A tyrosine on one helix of the target, a bacterial VapC family toxin from a type II toxin-antitoxin system, was the landmark of the site considered here. Its ring offered a nanobody both a broad face to rest against and a hydroxyl for hydrogen bonding, with aliphatic and charged side chains nearby.

The target had this sequence: MKTKRLLDSYAVLAYLNGEPAAEAVEQAMKDAEDSGSSLLMSEINIGEVYYILSRKRGPEKADYFFDTILKGLPIEGLPVDFSLILQASRLKAKYPLSYADCFAAAQAIRSEASILTGDPEFKAVEELVTIEWLA

The starting nanobody had this sequence: EVQLVESGGGLVQPGGSLTLSCAASGFIFRFRGMAWYRQAPGKKRELVAAINPGGRTEYMDSVKGRFTISRDNAKNSVYLQMNSLRAEDTAVYYCARIFGIDGDKPSWGQGTLVTVSS

Structure prediction before any mutation:
């Protein structure tokens, strides 16, 4: 059984900006697509990518990301329900993570997925979820 | 290594048509933006058309309605259909692999010459 993999906002921004980690993200997308599946991503973190792009590049670039780039990639957005909010909030109370990163961690735990990221904050939750570190 | 090999250039009369092709290798084609650029003598290389992984296209204003970019992910190839060619379209055309939203870091092919003249 193949381990599911979840992207955080760091991973997607690396891909969009052409950072060195983009190649690892692309390989992860290929691996998922070849096995008939998708990489996972919390809708909270999709929203995070949106407002970062909107703030730094303007709303037209953020709309382009959401409407065309994201929809063209093998990435499944995971919806947020109230039980996930509570799970993420319990992580926030216990671990030194941003609230958005707590949603990524909670989604990964619920989905039995590893997190594909280069954000060092996720070191705090390595006891709970497997982290695949981007170079 | 990344290889981008353009073909299909040549001499064509004004009003004519030409299809450029680019075969790509050395990277995961499906997930990268691709583009055609051109460079006329004495001018800067300029973006002509781009296509993202999801298939959305963008064109420079002077070629809208005349040129069509497309891609075939099964063949790792990108195409530029050029119709209603004008003398001003004369240039070396380059296939490019692009990063990001704006195509900030292209990798280039060797180019193929298009000459539009009577």
């Amino acid at each position: 059984m193949k381990t599911k993999r979840l992207l955080d906002s760091y991973a997607v921004l690396a891909y969009l900006n052409g950072e060195p980690a983009a190649e690892a993200v692309e390989q992860a997308m290929k691996d998922a697509e070849d096995s008939g599946s998708s990489l996972l991503m919390s809708e909270i973190n999709i929203g995070e990518v949106y407002y970062i792009l909107s703030r730094k590049r303007g709303p037209e670039k953020a709309d382009y990301f959401f409407d065309t780039i994201l929809k063209g990639l093998p990435i499944e957005g995971l919806p947020v329900d109230f039980s996930l909010i509570l799970q993420a909030s319990r992580l926030k109370a216990k671990y030194p993570l941003s609230y958005a990163d707590c949603f990524a961690a909670a989604q990964a735990i619920r989905s039995e997925a590893s997190i594909l990221t280069g954000d060092p904050e996720f070191k705090a939750v390595e006891e709970l979820v497997t982290i695949e570190w981007l170079a | 290594e990344v290889q981008l090999v353009e073909s299909g250039g040549g001499l064509v009369q004004p009003g004519g048509s030409l299809t450029l092709s680019c075969a790509a290798s050395g990277f995961i084609f499906r997930f990268r933006g691709m583009a055609w650029y051109r460079q006329a003598p004495g001018k800067k290389r300029e973006l002509v058309a781009a296509i993202n992984p999801g298939g959305r296209t963008e064109y420079m204003d002077s070629v809208k309605g005349r040129f069509t970019i497309s891609r075939d992910n099964a063949k790792n190839s990108v195409y530029l259909q050029m119709n209603s060619l004008r003398a001003e379209d004369t240039a070396v055309y380059y296939c490019a692999r692009i990063f990001g939203i704006d195509g900030d870091k292209p990798s280039w092919g060797q180019g193929t010459l298009v000459t539009v003249s009577s």

Nothing was measured experimentally; both the structures and the effects on binding were predicted by computation. Residues were numbered sequentially along each chain, without an antibody numbering scheme, and all edits were in the binder.

That tyrosine, Y64, initially met binder N52 and R56 of CDR2 and I101 of CDR3. In CDR1, binder F31 lay among target E26, M29, K30, E33, L73 and P74, with a backbone hydrogen bond to Y15. Salt bridges joined binder R30 to target E33, binder R32 to target E26, and binder D102 to target R57 and K61. This nanobody was the first reference, meaning the best design so far, from which each new one was made and against which it was judged.

The first design combined F to L at position 31 with D to S at position 102, and it was a poorer predicted binder. No reliable pose emerged. Leucine probably filled less of the space around target M29 and L73 than the ring had, while serine lacked the charge to pair with target R57 and K61.

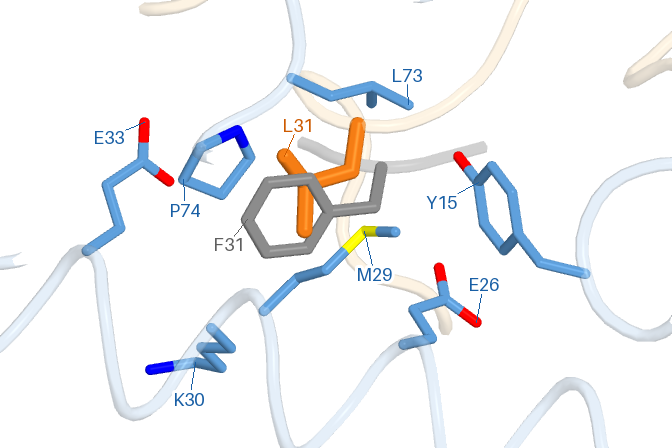
F to L at position 31, with the old side chain in gray, the new one in orange, and target residues including M29, L73 and P74 in blue. Throughout, dashed lines are the polar contacts of just the one model drawn; a bond that most other predictions lack is treated as absent in the text.

With R to L at position 56 and I to K at position 101, the design was inferior by the score. Its placement was uncertain, but binder I101 had rested against target L16, L53, K61 and Y64. A lysine there would bring charge into a largely nonpolar patch beside another lysine, although replacing the arginine may also have mattered.

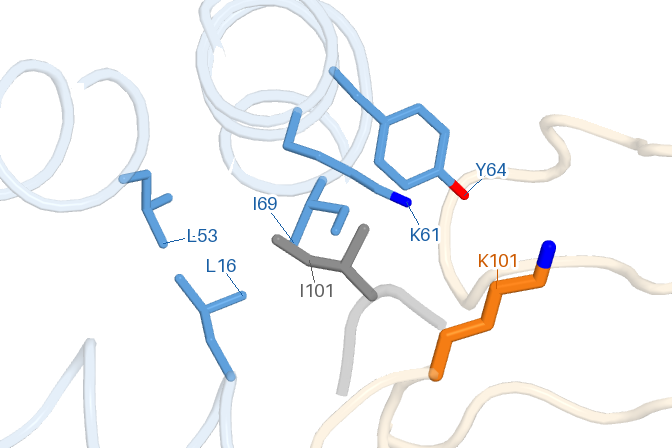
I to K at position 101, laid onto the reference pose near target L16, L53, K61 and Y64.

The edit F to P at position 99 was predicted to diminish binding sharply. The phenylalanine, in CDR3, had touched only target G18, yet the variant could not be placed with confidence. Proline restricts the backbone and removes its amide hydrogen, so it may have distorted the loop carrying binder I101 and D102.

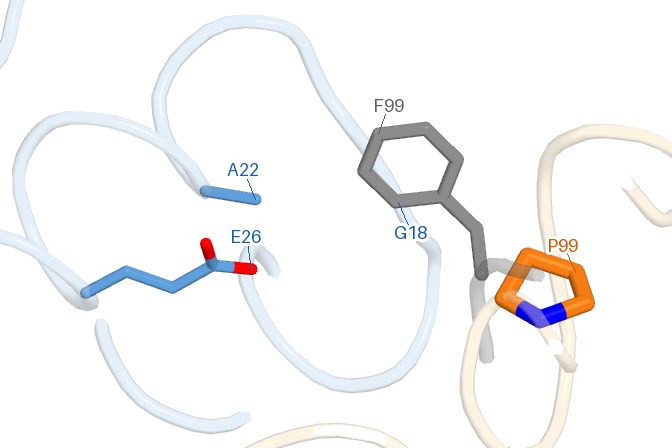
F to P at position 99, beside target G18, A22 and E26.

Changing G to I at position 33 was expected to enhance affinity, and this design became the reference. Glycine had made no lasting contact, whereas isoleucine reached from CDR1 to target Y64 and F65, plausibly burying more nonpolar surface. Binder R32 traded its packing against target E26 for packing against Y15 and a hydrogen bond to that residue's backbone. Binder I101 gained contact with target N17 and lost it with K61.

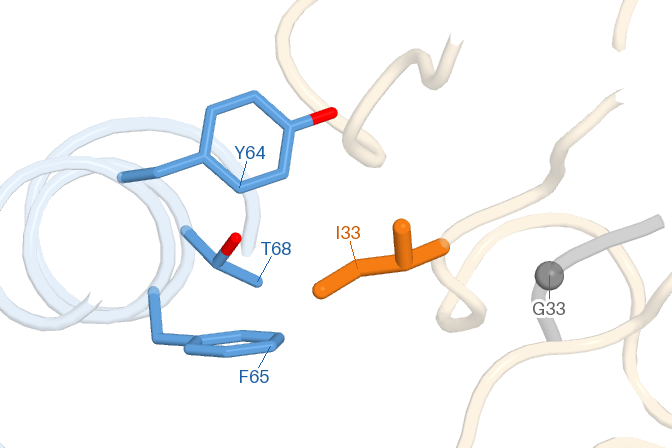
G to I at position 33, with target Y64, F65 and T68.

The modelled interface deteriorated after F to W at position 31 and R to A at position 56. Tryptophan kept most of the old ring's neighbours, but the backbone hydrogen bond to target Y15 disappeared. Alanine gave up the arginine's contacts with target Y64 and D67, and binder R30, R32 and N52 also lost hydrogen bonds. Either edit could have unsettled the loops.

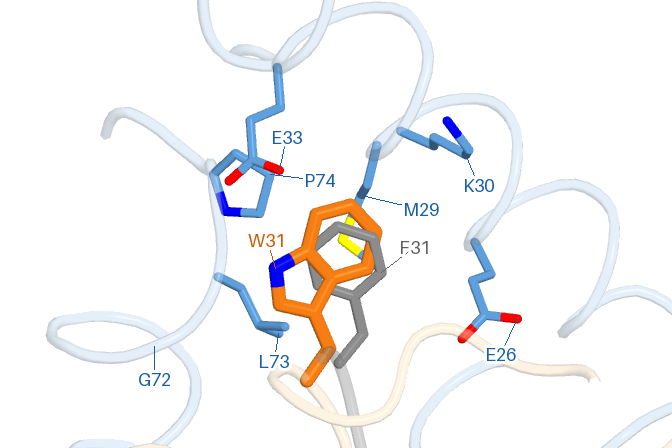
F to W at position 31, among target E26, M29, K30, L73 and P74.

Pairing F to Q at position 31 with P to N at position 53 gave a much poorer predicted binder, with no dependable pose. Both original residues had leaned on target L73, and the proline also on T68 and G72. Polar amides were probably ill suited to covering this surface.

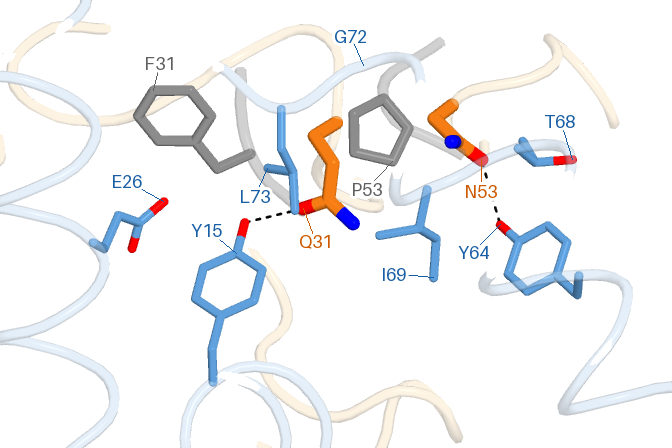
F to Q at position 31 and P to N at position 53, near target Y15, T68, G72 and L73.

Together, F to D at position 31 and N to R at position 52 were expected to reduce affinity greatly. The binding geometry was left unresolved. Aspartate would put a negative charge where an aromatic ring had been sheltered, and the long arginine might not reproduce the asparagine's hydrogen bonds to target D67 and T68.

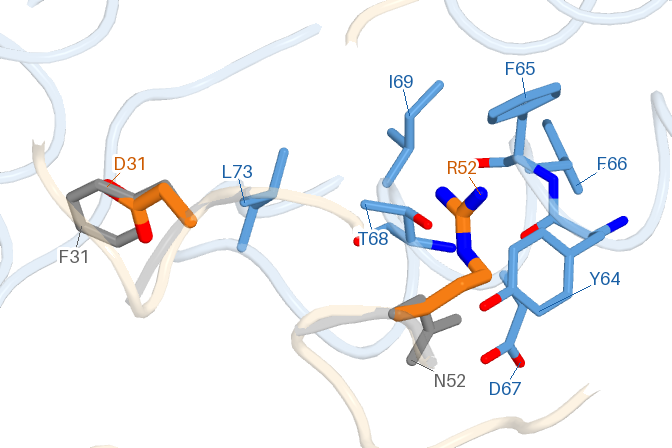
F to D at position 31 and N to R at position 52, laid onto the reference pose with target Y64, D67, T68 and L73.

A design carrying P to I at position 53 and R to S at position 56 was superior by the score and became the reference. Isoleucine lay against target I69, G72 and L73, while serine left target Y64 and D67 and only grazed T68. The pose shifted: binder I28 reached target Q27, binder F31 met target E26, and binder I101 formed a hydrogen bond with target L16, backbone to backbone. These gains apparently outweighed the loss of contact between binder R32 and target Y15, and between binder I33 and target F65. Neither edit was tested alone.

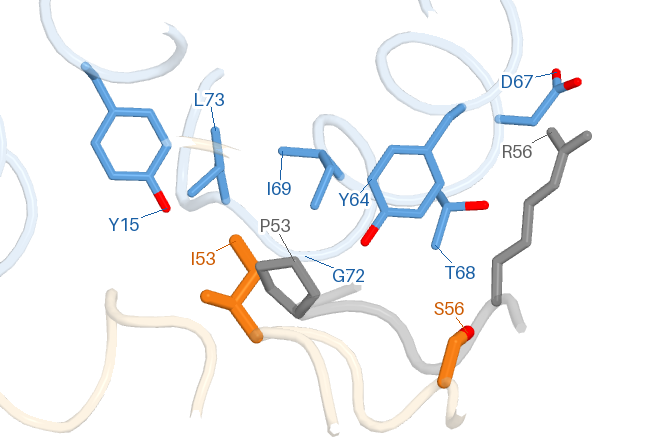
P to I at position 53 and R to S at position 56, with target Y64, T68, I69, G72 and L73.

The edit I to P at position 33 was predicted to diminish binding. By now the isoleucine only brushed target Y64 and I69, and proline made no persistent contact. Although binder R32 regained target Y15, binder F31 lost target E26, and binder I101 lost both its backbone bond to target L16 and its contact with I69. The cost may therefore have been mostly indirect.

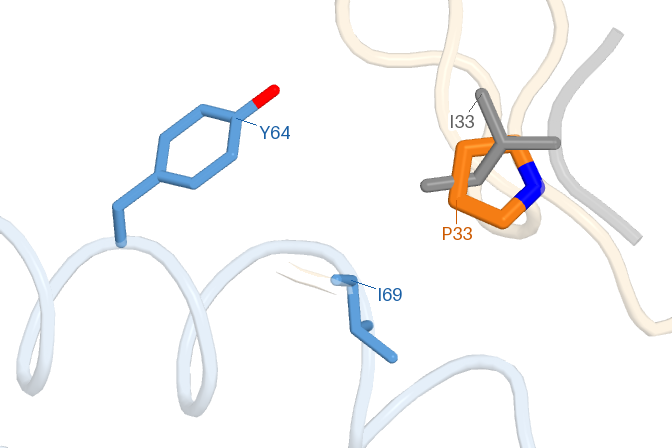
I to P at position 33, beside target Y64 and I69.

Combining F to Y at position 31 with R to T at position 32 left the design far inferior by the score, and without a trustworthy pose. Threonine could not preserve the salt bridge to target E26, and the tyrosine hydroxyl may have been hard to accommodate near target M29 and L73.

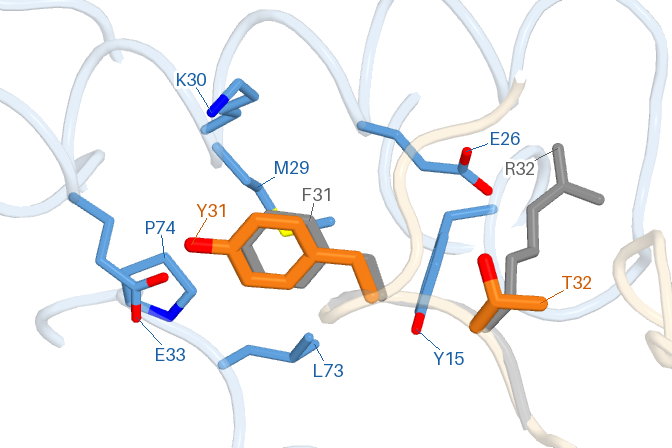
F to Y at position 31 and R to T at position 32, laid onto the reference pose near target Y15, E26, M29 and L73.

On its own, R to V at position 32 was expected to reduce affinity severely. The complex could not be modelled reliably. Valine is short and uncharged, and the size of the effect suggested that the arginine's salt bridge to target E26 was an important anchor.

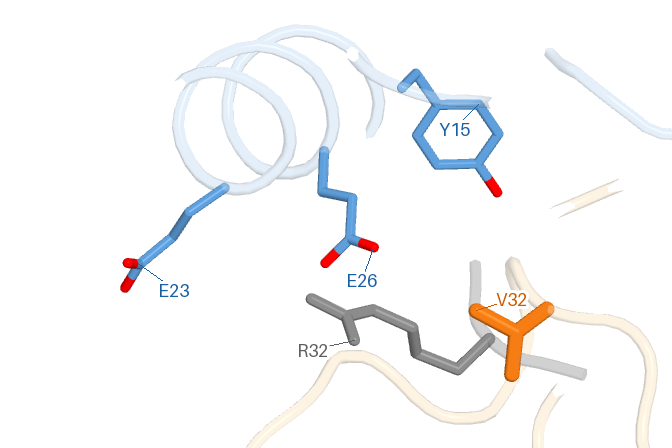
R to V at position 32, with target Y15, E23 and E26.

The edits F to R at position 31 and R to K at position 32 produced a far poorer predicted binder, whose position on the target was uncertain. Lysine kept the charge facing target E26 but lacked arginine's forked hydrogen-bonding group, while the new arginine put a charge in the ring's nonpolar seat. Positive charge alone seemed insufficient for this stretch of CDR1.

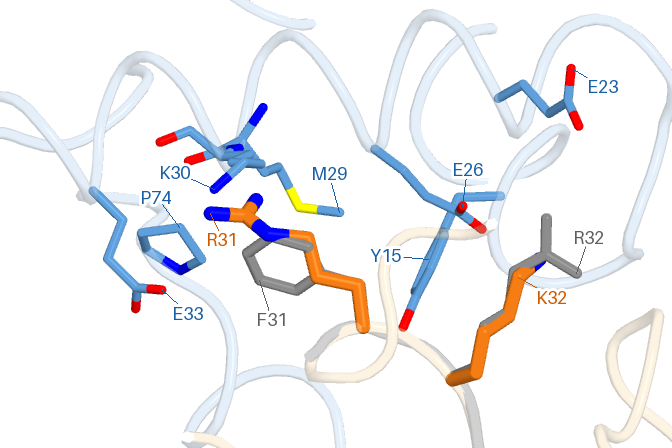
F to R at position 31 and R to K at position 32, laid onto the reference pose beside target E26, M29, K30 and E33.

After I to Y at position 28, the modelled interface deteriorated markedly. Tyrosine retained the contacts with target E26, Q27 and K30 and even added a hydrogen bond to Q27, so the local contacts did not explain the result. Over in CDR3, binder I101 lost its packing against target L16 and I69, perhaps because the larger ring altered how the nanobody sat.

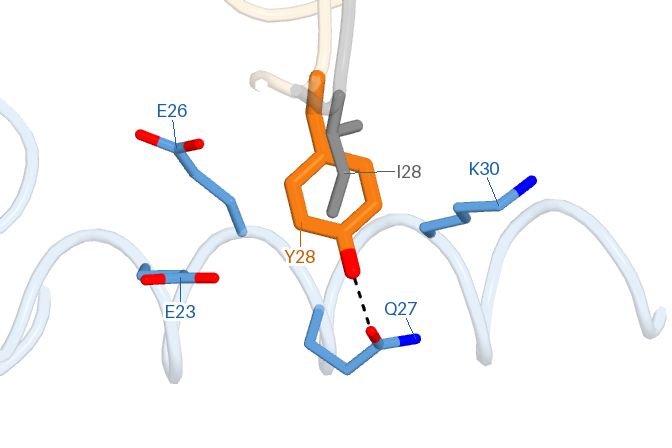
I to Y at position 28, alongside target E26, Q27 and K30.

The pair F to L at position 31 and D to S at position 102, now applied to the current reference, was predicted to diminish binding steeply. Again no credible pose resulted. The edits removed both the ring lying against target Y15, M29 and L73 and the carboxylate paired with target R57 and K61, and their shares of the loss could not be separated.

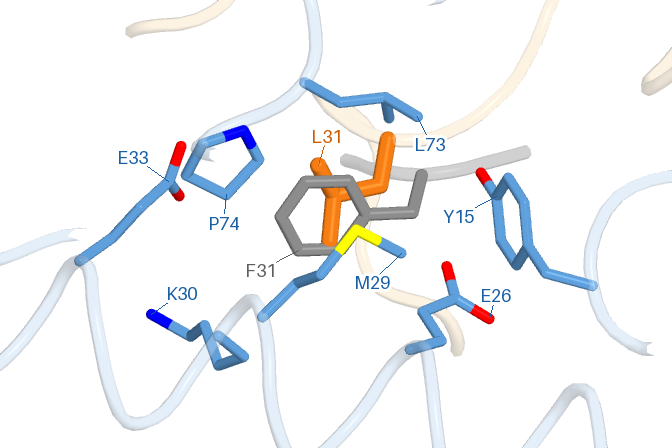
F to L at position 31, among target Y15, M29, K30, L73 and P74.

Changing I to Y at position 101 made the design inferior by the score. Tyrosine stayed against target K61 and Y64 but no longer packed with L16 or I69, and the backbone bond to target L16 passed to binder G100. A branched aliphatic side chain appeared to fit this patch better than a long, flat one.

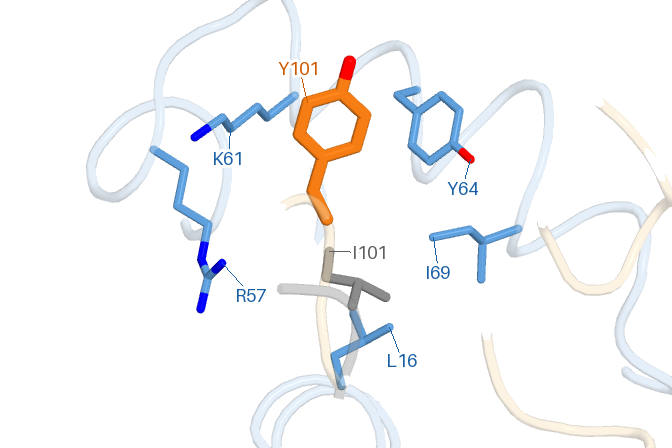
I to Y at position 101, with target L16, K61, Y64 and I69.

The edit I to T at position 28 was expected to reduce affinity. Threonine kept contact with target K30 but lost E26 and Q27. Being smaller and more polar, it presumably covered less of the hydrocarbon portions of these side chains.

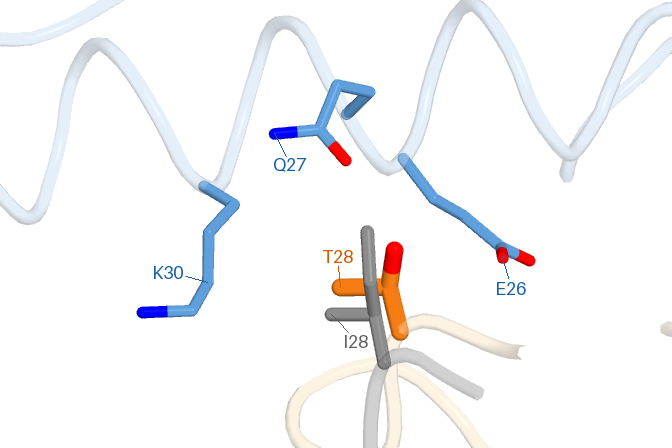
I to T at position 28, near target E26, Q27 and K30.

Introducing N to D at position 52 with F to L at position 99 was predicted to boost binding, and both edits entered the reference. Asparagine had been making only glancing contact with target Y64, T68 and I69, whereas aspartate formed a hydrogen bond to Y64. Leucine merely skimmed target G18, where the ring had rested. A carboxylate is a good acceptor for a tyrosine hydroxyl, which offered a possible explanation, but the edits were not tested separately.

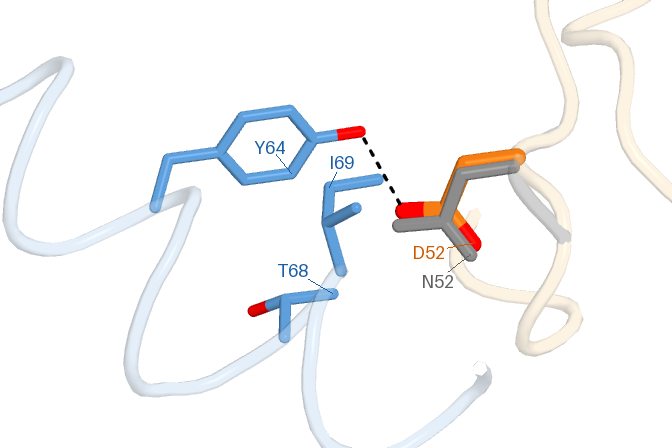
N to D at position 52, beside target Y64, T68 and I69.

With R to W at position 32, the modelled interface deteriorated greatly. Tryptophan still touched target E26 and hydrogen-bonded to it, but a neutral indole could not form the salt bridge. Binder I101 also lost its backbone bond to target L16, and binder D102 its salt bridge to target K61, suggesting that the disturbance spread to CDR3.

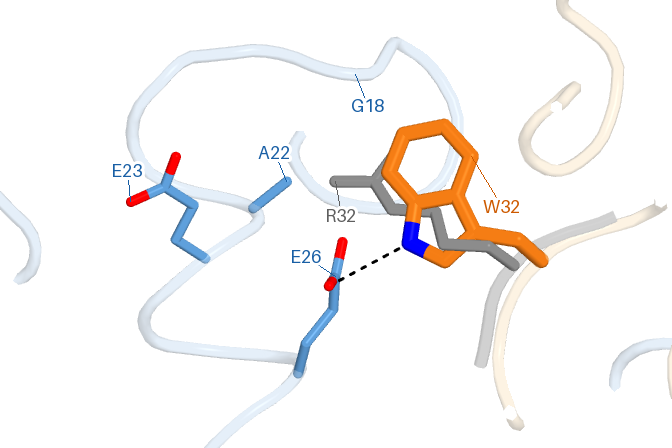
R to W at position 32, with target G18, A22, E23 and E26.

The best design overall carried G to I at position 33, N to D at position 52, P to I at position 53, R to S at position 56 and F to L at position 99. It was a far better predicted binder than the start, and its interface was modelled with confidence.

Its sequence was: EVQLVESGGGLVQPGGSLTLSCAASGFIFRFRIMAWYRQAPGKKRELVAAIDIGGSTEYMDSVKGRFTISRDNAKNSVYLQMNSLRAEDTAVYYCARILGIDGDKPSWGQGTLVTVSS

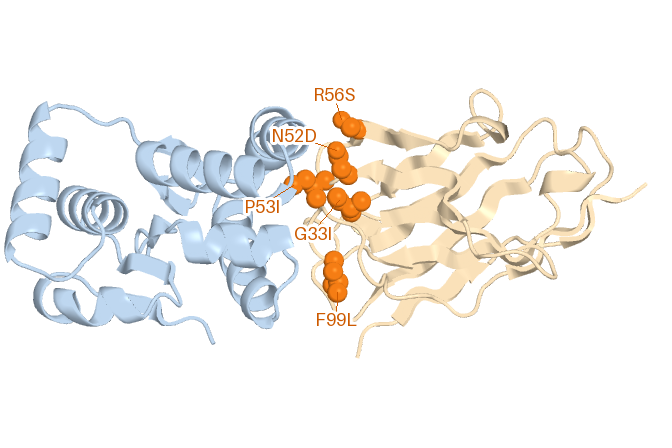
The whole final complex, with the target in pale blue, the binder in pale orange and the side chains that differ from the start as orange spheres.

Against this target, the predictions favored nonpolar contacts flanked by matched charges. The binder's preferred nonpolar residues were phenylalanine at 31 against target Y15, M29, L73 and P74; isoleucine at 28 along target E26, Q27 and K30; isoleucine at 53 over target I69, G72 and L73; and isoleucine at 101 between target L16 and Y64. Its favored polar residues were arginine at 32 for target E26, aspartate at 52 for target Y64, and aspartate at 102 for target R57 and K61. Binder R30, never varied, paired with target E33. Isoleucine was preferred at binder position 33, while serine at 56 and leucine at 99 were accommodated with little contact. The evidence for positions 31, 52, 53, 56 and 102 came only from paired edits.

The predictions disfavored replacing binder F31 or R32, even in designs using similar side chains, as well as proline at 33 or 99, tyrosine at 28 or 101, and threonine at 28. They tended to reward designs that kept CDR1 and CDR3 seated together, and an extra hydrogen bond in one loop did not make up for packing lost in the other.